The target is the archaeal large ribosomal subunit protein uL23.

Target sequence: MEKKARPASVWGAKKSAGRAAGRAETSSSFDPYAVLKAPLSTEKSIRQIEFENKLVFAVDRSATKRDVKRAVEQLFKVKVAAVNIQNAFQGTKRAYVRLASGSLASDVSADLGLI

Starting antibody Fv, numbered sequentially along each chain: VH: QVQLVQSGAEVKKPGSSVKVSCKASGYTFTDNLIHWVRQAPGQGLEWIGYIDIEFGTAEYNQKFKDKATITADESTNTAYMELSSLRSEDTAVYYCAREYGGFSYWGQGTLVTVSS VL: DIQMTQSPSTLSASVGDRVTITCSASSSVKVLHWYQQKPGKAPKLLIYTASNLQSGVPARFSGSGSGTEFTLTISSLQPDDFATYYCHQESIDTSTFGQGTKVEVK

The two are predicted to dock like this:
Amino acid sequence: MEKKARPASVWGAKKSAGRAAGRAETSSSFDPYAVLKAPLSTEKSIRQIEFENKLVFAVDRSATKRDVKRAVEQLFKVKVAAVNIQNAFQGTKRAYVRLASGSLASDVSADLGLI
Amino acid sequence: QVQLVQSGAEVKKPGSSVKVSCKASGYTFTDNLIHWVRQAPGQGLEWIGYIDIEFGTAEYNQKFKDKATITADESTNTAYMELSSLRSEDTAVYYCAREYGGFSYWGQGTLVTVSS
Amino acid sequence: DIQMTQSPSTLSASVGDRVTITCSASSSVKVLHWYQQKPGKAPKLLIYTASNLQSGVPARFSGSGSGTEFTLTISSLQPDDFATYYCHQESIDTSTFGQGTKVEVK
């Protein structure tokens, strides 16, 4: 039986597909992948998905709460209720994104392969 | 302790407008949506819309799109709902509610009575 | 729009009874909540997202279901549980309550 190769990452595949689909917009076009750098799949972030309806992303250093909300809503077709940004040491930035109760963080996380 | 305190009862004539307030405390006001729900006497619950406090954008039940205007003031932690062109069928108790895993916290309700 | 239909509309029960209320959706629903309301009071959230018990709600309340069919169960009815119960669906663009189920003294 041939062993199937693991996919490199669902996030990487989605990012490549999104950019390749010709989101050829004007210079004013919004690129959500310029904002969202990677989803986080730590034990804590997985608990937040289940218990707090939250997603956690590493985000661009210049990202604002509005940028993150817009990127998440555009990419996942969900409604964001709140965004909290944590600036970590060494210039890393995380965004904690709570979805409105009509949207499930667990569905988004399953689509991303995090759970 | 999360609290939503609404403005007092109103009696209005047909064709006028009313603005109901909902003052929030006990949490960061921009962290959650505020919804508005009405209940006519002896009737069930009917969703009106919500406001995204952080960005000041509102979404409405199509039925209320030309009736209700939902706003918020971050400096006073207060959400507002204005109803225009009031008719007798708009007589109801109006609730604000904070969304957090469902509508987990509700205001006490504001009775709006529309009569000639 | 998604229509939510509760059954029964009115239910007569005695203290200690197991009470089951159903909520049917006109199309599939992922997010459904249950509320209790007493006369003159605001609704109180009991169950969120079909089966999660809200903090401070007694363990005799439970919710189940998915898709188009959902149930609220009170395992042993208490005097404090005589009230009207509402199901509530949320989606990205709509929010709909069922018409309510009144649980009253037999």

All structures and binding effects described here were computed, and none was measured.

## Variant 1: L:T49A

In CDR-L2, L:T49 only grazed target residue L104 (H: and L: mark the antibody's heavy and light chains; target residues have no prefix). With alanine there, computed binding went down sharply. No reliable pose emerged, and the faint original contact does not explain so large a loss.

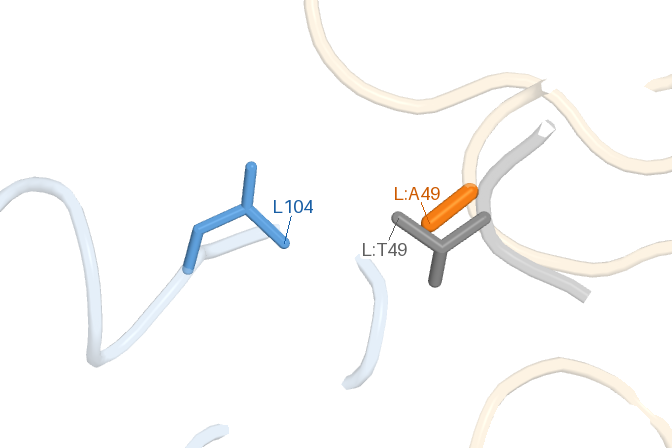
L:T49A near L104, with the old side chain gray, the new one orange and the target blue. In every panel, a dashed line is a polar contact in that particular model; the text counts only contacts that most of the models share.

## Variant 2: L:T49E

The same threonine beside L104 became glutamate. This too was predicted to be very damaging, with no dependable pose. Since both a smaller and a charged residue failed, threonine's particular shape may matter here.

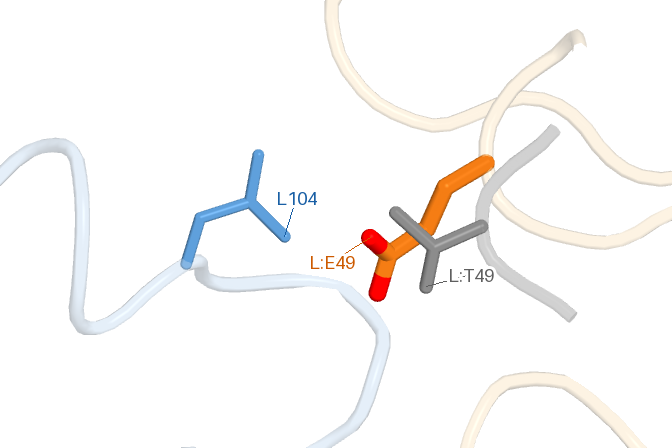
L:T49E beside target L104.

## Variant 3: H:D31Y + L:I92W

Aromatics replaced H:D31 of CDR-H1, which brushed A81, A82 and R98, and L:I92 of CDR-L3, which rested against V78. The variant was expected to be a much weaker binder. It could not be placed confidently; added bulk may have interfered, but neither mutation could be singled out.

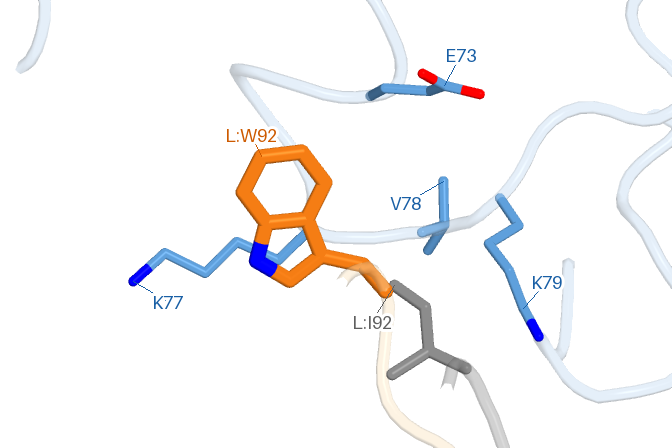
L:I92W with target E73, K77, V78 and K79.

## Variant 4: H:D31N + H:D52T

Two aspartates became neutral: H:D31, at the fringe of A81, A82 and R98, and H:D52 of CDR-H2, salt-bridged to K69. The modelled interface improved, and this variant replaced the start as the working design.

H:N31 made a backbone hydrogen bond to R98, and H:T52 settled against A81. Nearby, H:E54 gained a salt bridge to K65 and H:F55 reached V83. A compact, neutral residue may suit the strand around A81, though the two mutations were not separated.

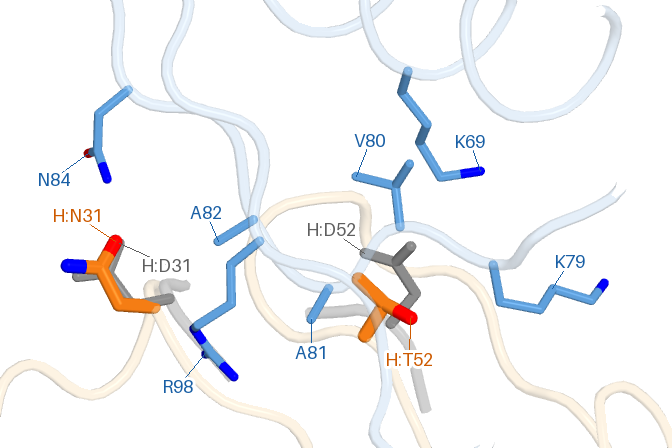
H:D31N + H:D52T with target K69, A81, A82 and R98.

## Variant 5: H:E54D + H:F55L + L:V31I

In CDR-H2, H:E54 engaged K65 and the V83 backbone, while H:F55 covered K65, R66, K69 and V83. L:V31 of CDR-L1 touched S101, G102 and L104. Three conservative replacements were together predicted to weaken binding.

H:D54 kept both links, but H:L55 covered less and L:I31 touched only G102. The pose shifted, rearranging the salt bridges at K79 and breaking light-chain links to D107 and S101. Poorer packing is a plausible cause.

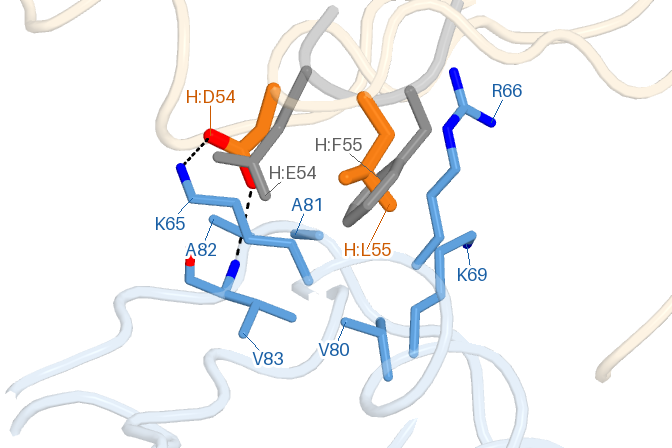
H:E54D + H:F55L with target K65, R66, K69 and V83.

## Variant 6: H:F55P + H:E99D + L:K30R

These mutations altered the H:F55 ring on the K65–K69 helix, H:E99 of CDR-H3, hydrogen-bonded to S101, and L:K30 of CDR-L1, paired with D107. Computed binding dropped steeply, and no credible pose remained. Proline removes the aromatic ring and constrains the backbone, making it a reasonable but unproven suspect.

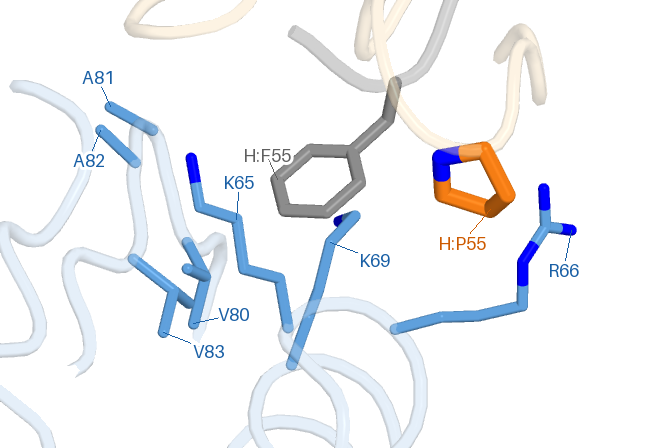
H:F55P with target K65, R66, K69 and V83.

## Variant 7: L:I92L

L:I92, now lying against V78 and K79, became its isomer leucine. The mutation was predicted to be tolerated, with no clear gain, and was not kept. Leucine made the same contacts, suggesting that exact branching matters little here.

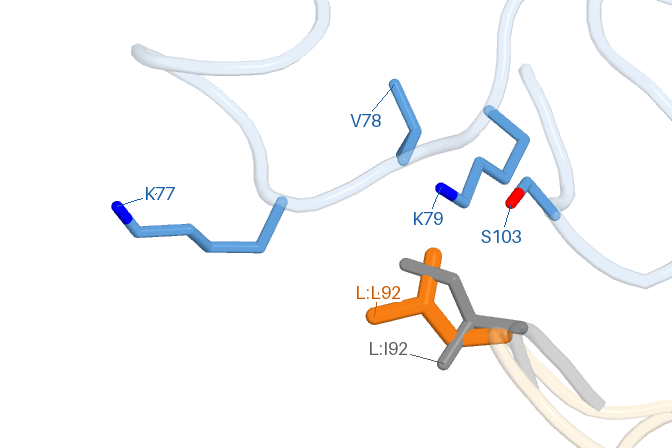
L:I92L with target V78 and K79.

## Variant 8: L:V31A

Alanine shortened L:V31, which sat against the target loop at S101, G102 and L104. The modelled interface deteriorated. L:A31 scarcely reached S101, and new contact between L:K30 and L104 apparently did not make up for valine's missing methyl groups.

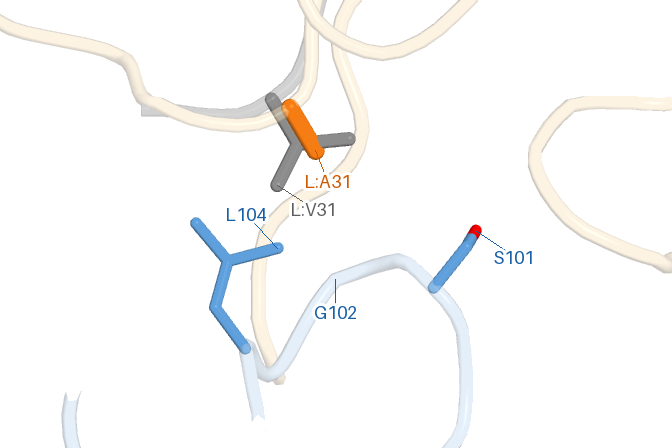
L:V31A with target S101, G102 and L104.

## Variant 9: H:F55M

A flexible methionine replaced the ring spanning K65, R66, K69 and V83. This mutation alone was predicted to weaken binding greatly. H:M55 retained only K69. A broad, flat ring probably covers the hydrocarbon stems of lysine and arginine better than a narrow chain can.

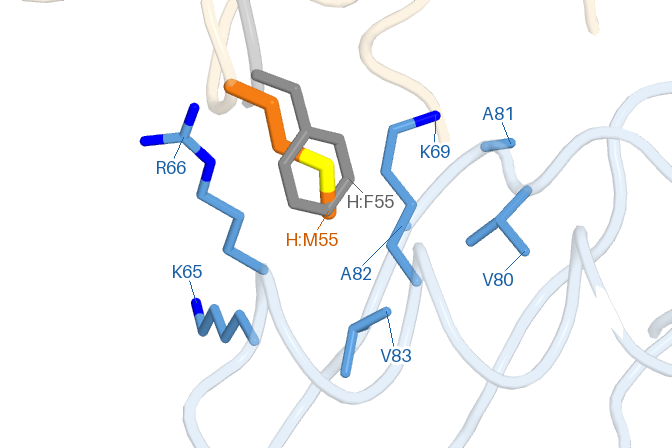
H:F55M with target K65, R66, K69 and V83.

## Variant 10: H:E99D

H:E99, hydrogen-bonded to the side chain and backbone of S101, was shortened on its own. Computed binding went up, and the mutation joined the working design.

Aspartate kept the same bonds, while H:Y50 gained contact with K79 and H:E59 lost its salt bridge there. These contacts do not clearly explain the gain, though a shorter acid may be easier to hold in place. The result also points to the other mutations as the problem in variant 6.

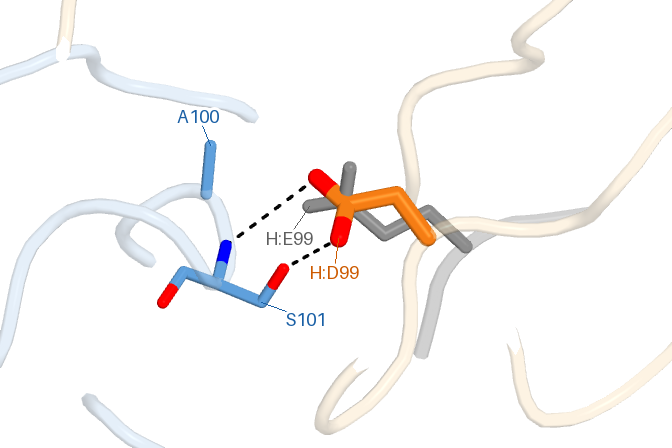
H:E99D with target A100 and S101.

## Variant 11: H:Y50A + H:T57E + L:S91D

In CDR-H2, H:Y50 leaned on K79 and H:T57 just reached it; in CDR-L3, L:S91 skimmed G102. The combination was predicted to be advantageous and became the working design.

H:E57 formed salt bridges with R66 and K69. H:A50 had no stable contact, but H:E59 regained its bridge to K79, and L:D91 stayed peripheral. Matching the basic helix with an acid is a likely contributor, although no mutation was tested alone.

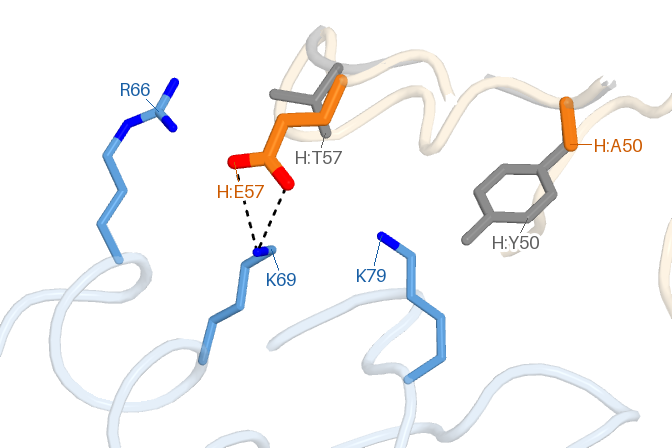
H:Y50A + H:T57E with target R66, K69 and K79.

## Variant 12: L:V31F

L:V31, touching G102 and L104, grew to phenylalanine. The result was expected to be a weaker binder. The ring added S103, but L:T49 lost its packing on L104, as did L:E90 on S101 and G102. The larger residue seems to have gained contact at its neighbours' expense.

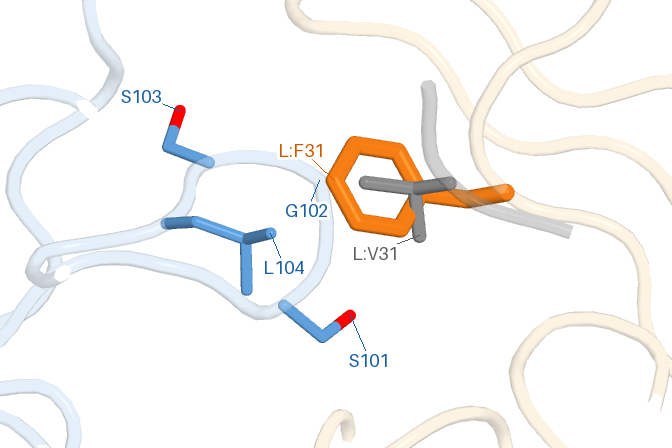
L:V31F with target G102, S103 and L104.

## Variant 13: H:T52L

Leucine replaced the threonine resting on A81. Computed binding went down. H:L52 reached K69 as well, but H:E54 lost A82 and its bond to the V83 backbone, and H:R98 came near the target's like-charged R98. The extra bulk probably nudged CDR-H2 off the strand.

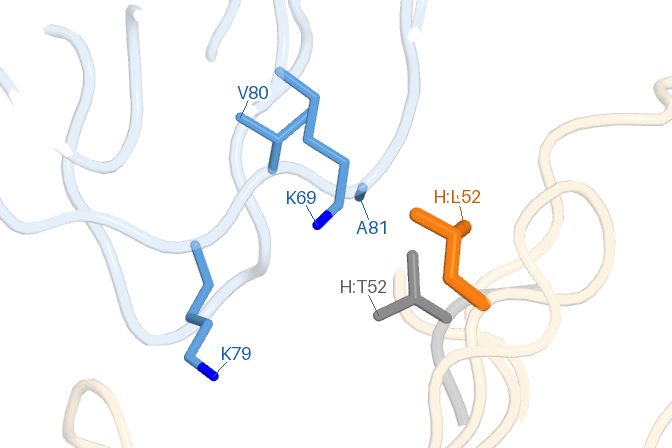
H:T52L with target K69 and A81.

## Variant 14: H:T52W + L:E90Q

H:T52, on A81, was enlarged further, while L:E90 of CDR-L3, hydrogen-bonded to S101 and touching G102, lost its charge. The modelled interface deteriorated severely.

H:W52 met K79 and the V80 backbone instead of A81, and L:Q90 touched S101 without a hydrogen bond. Both crowding and a looser hold on S101 may have contributed.

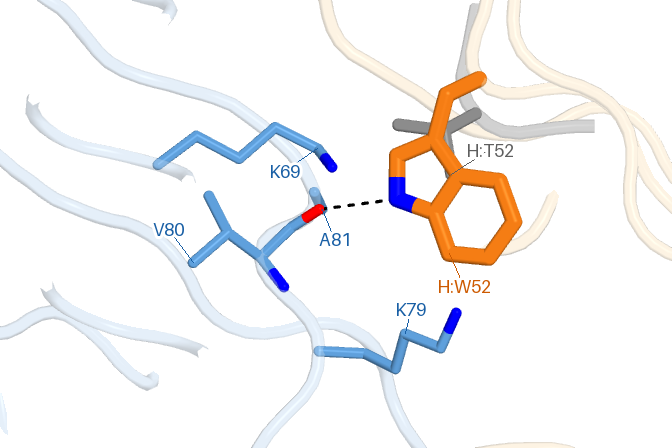
H:T52W with target K79, V80 and A81.

## Variant 15: H:N31E + H:G102Q + L:I92W

H:N31 lay against R98, H:G102 of CDR-H3 grazed S101, and L:I92 contacted K77 and V78. Changing all three was predicted to be damaging.

H:E31 touched A82 and made a backbone hydrogen bond to R98, while the other two kept their partners. H:E54 lost its salt bridge to K65, which may have contributed, but the contacts identify no clear cause.

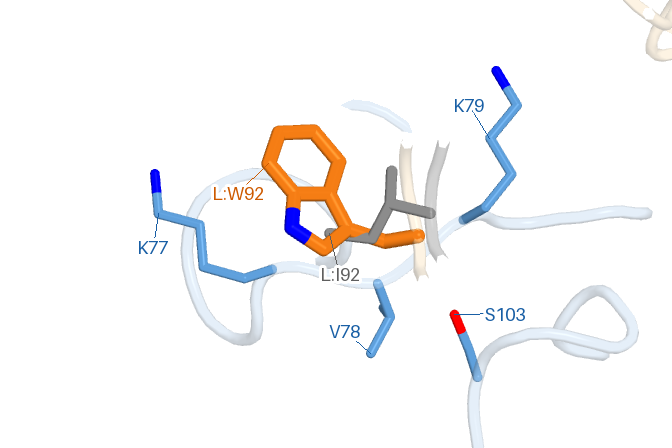
L:I92W with target K77 and V78.

## Variant 16: H:N31D + H:E54Q + L:V31I

The mutations involved H:N31 on R98, H:E54 on K65, A82 and V83, and L:V31 on G102 and L104. Computed binding stayed about level, so the working design was retained.

H:D31 made only faint contacts, and L:I31 added S103. H:Q54 gave up the salt bridge but kept A82 and the V83 backbone bond. That charge may therefore be dispensable, unless opposing effects cancelled.

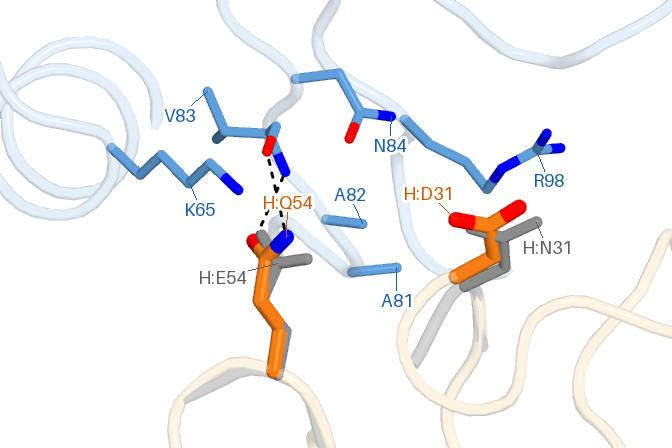
H:N31D + H:E54Q with target K65, A82, V83 and R98.

## Variant 17: H:F55L + L:D91P

Leucine replaced the ring over K65, R66, K69 and V83, and proline replaced L:D91 at the edge of G102. A far weaker binder was expected.

H:L55 held only R66 and K69, L:P91 had no lasting contact, and H:T52 and H:E54 lost their hold on A81–V83. This fits the other losses on removing the ring, though proline may have added harm.

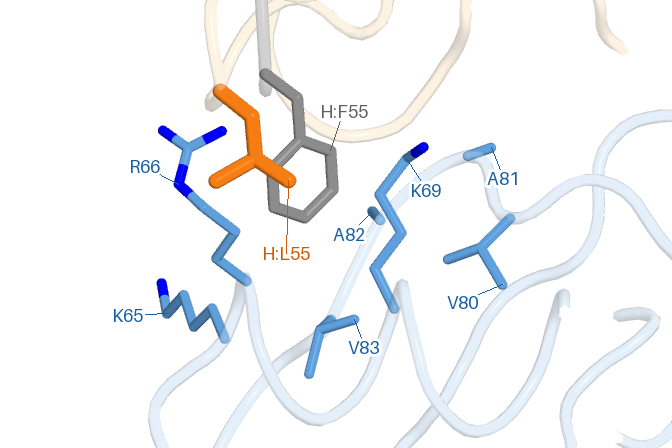
H:F55L with target K65, R66, K69 and V83.

## Variant 18: H:D99S

Serine replaced the aspartate gripping the side chain and backbone of S101. The mutation was predicted to be highly damaging. H:S99 still hydrogen-bonded to S101 but lost the backbone bond and the packing. A hydroxyl apparently cannot span both sites as a carboxylate does.

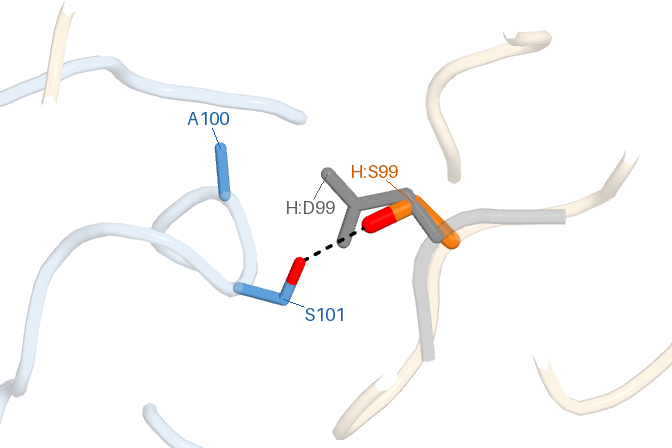
H:D99S with target A100 and S101.

## What the predictions favor

The best design was variant 11, carrying H:D31N + H:Y50A + H:D52T + H:T57E + H:E99D + L:S91D. It was expected to be a much stronger binder than the start, and its interface was modelled with confidence.

Final sequence: VH: QVQLVQSGAEVKKPGSSVKVSCKASGYTFTNNLIHWVRQAPGQGLEWIGAITIEFGEAEYNQKFKDKATITADESTNTAYMELSSLRSEDTAVYYCARDYGGFSYWGQGTLVTVSS VL: DIQMTQSPSTLSASVGDRVTITCSASSSVKVLHWYQQKPGKAPKLLIYTASNLQSGVPARFSGSGSGTEFTLTISSLQPDDFATYYCHQEDIDTSTFGQGTKVEVK

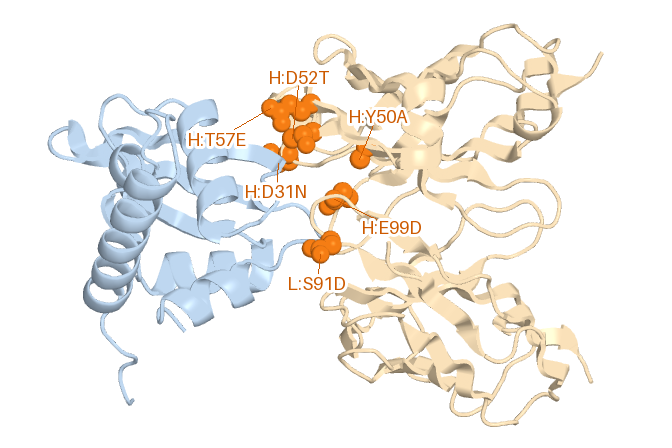
The final complex, with the target pale blue, the binder pale orange and side chains differing from the start as orange spheres.

At the target's basic helix, the predictions favor phenylalanine at H:55 with acids around it: H:E57 meets R66 and K69, and H:E59 meets K79 in a nearby loop. Along the A81–V83 strand, they favor a compact threonine at H:52 and a residue at H:54 that can hydrogen-bond to the backbone, perhaps without needing a charge.

At the S101–L104 loop, they favor a carboxylate at H:99, preferably aspartate, with L:E90 also bonding to S101 and L:K30 pairing with nearby D107. Medium-sized hydrophobic residues suit L:31 and, against V78, L:92, while L:49 is best left as threonine.

The predictions argue against removing the H:F55 ring or the H:99 acid, enlarging H:T52, and making L:V31 much smaller or larger. Bigger side chains that gained contacts often cost their neighbours others, so a mutation is best judged across the whole modelled interface.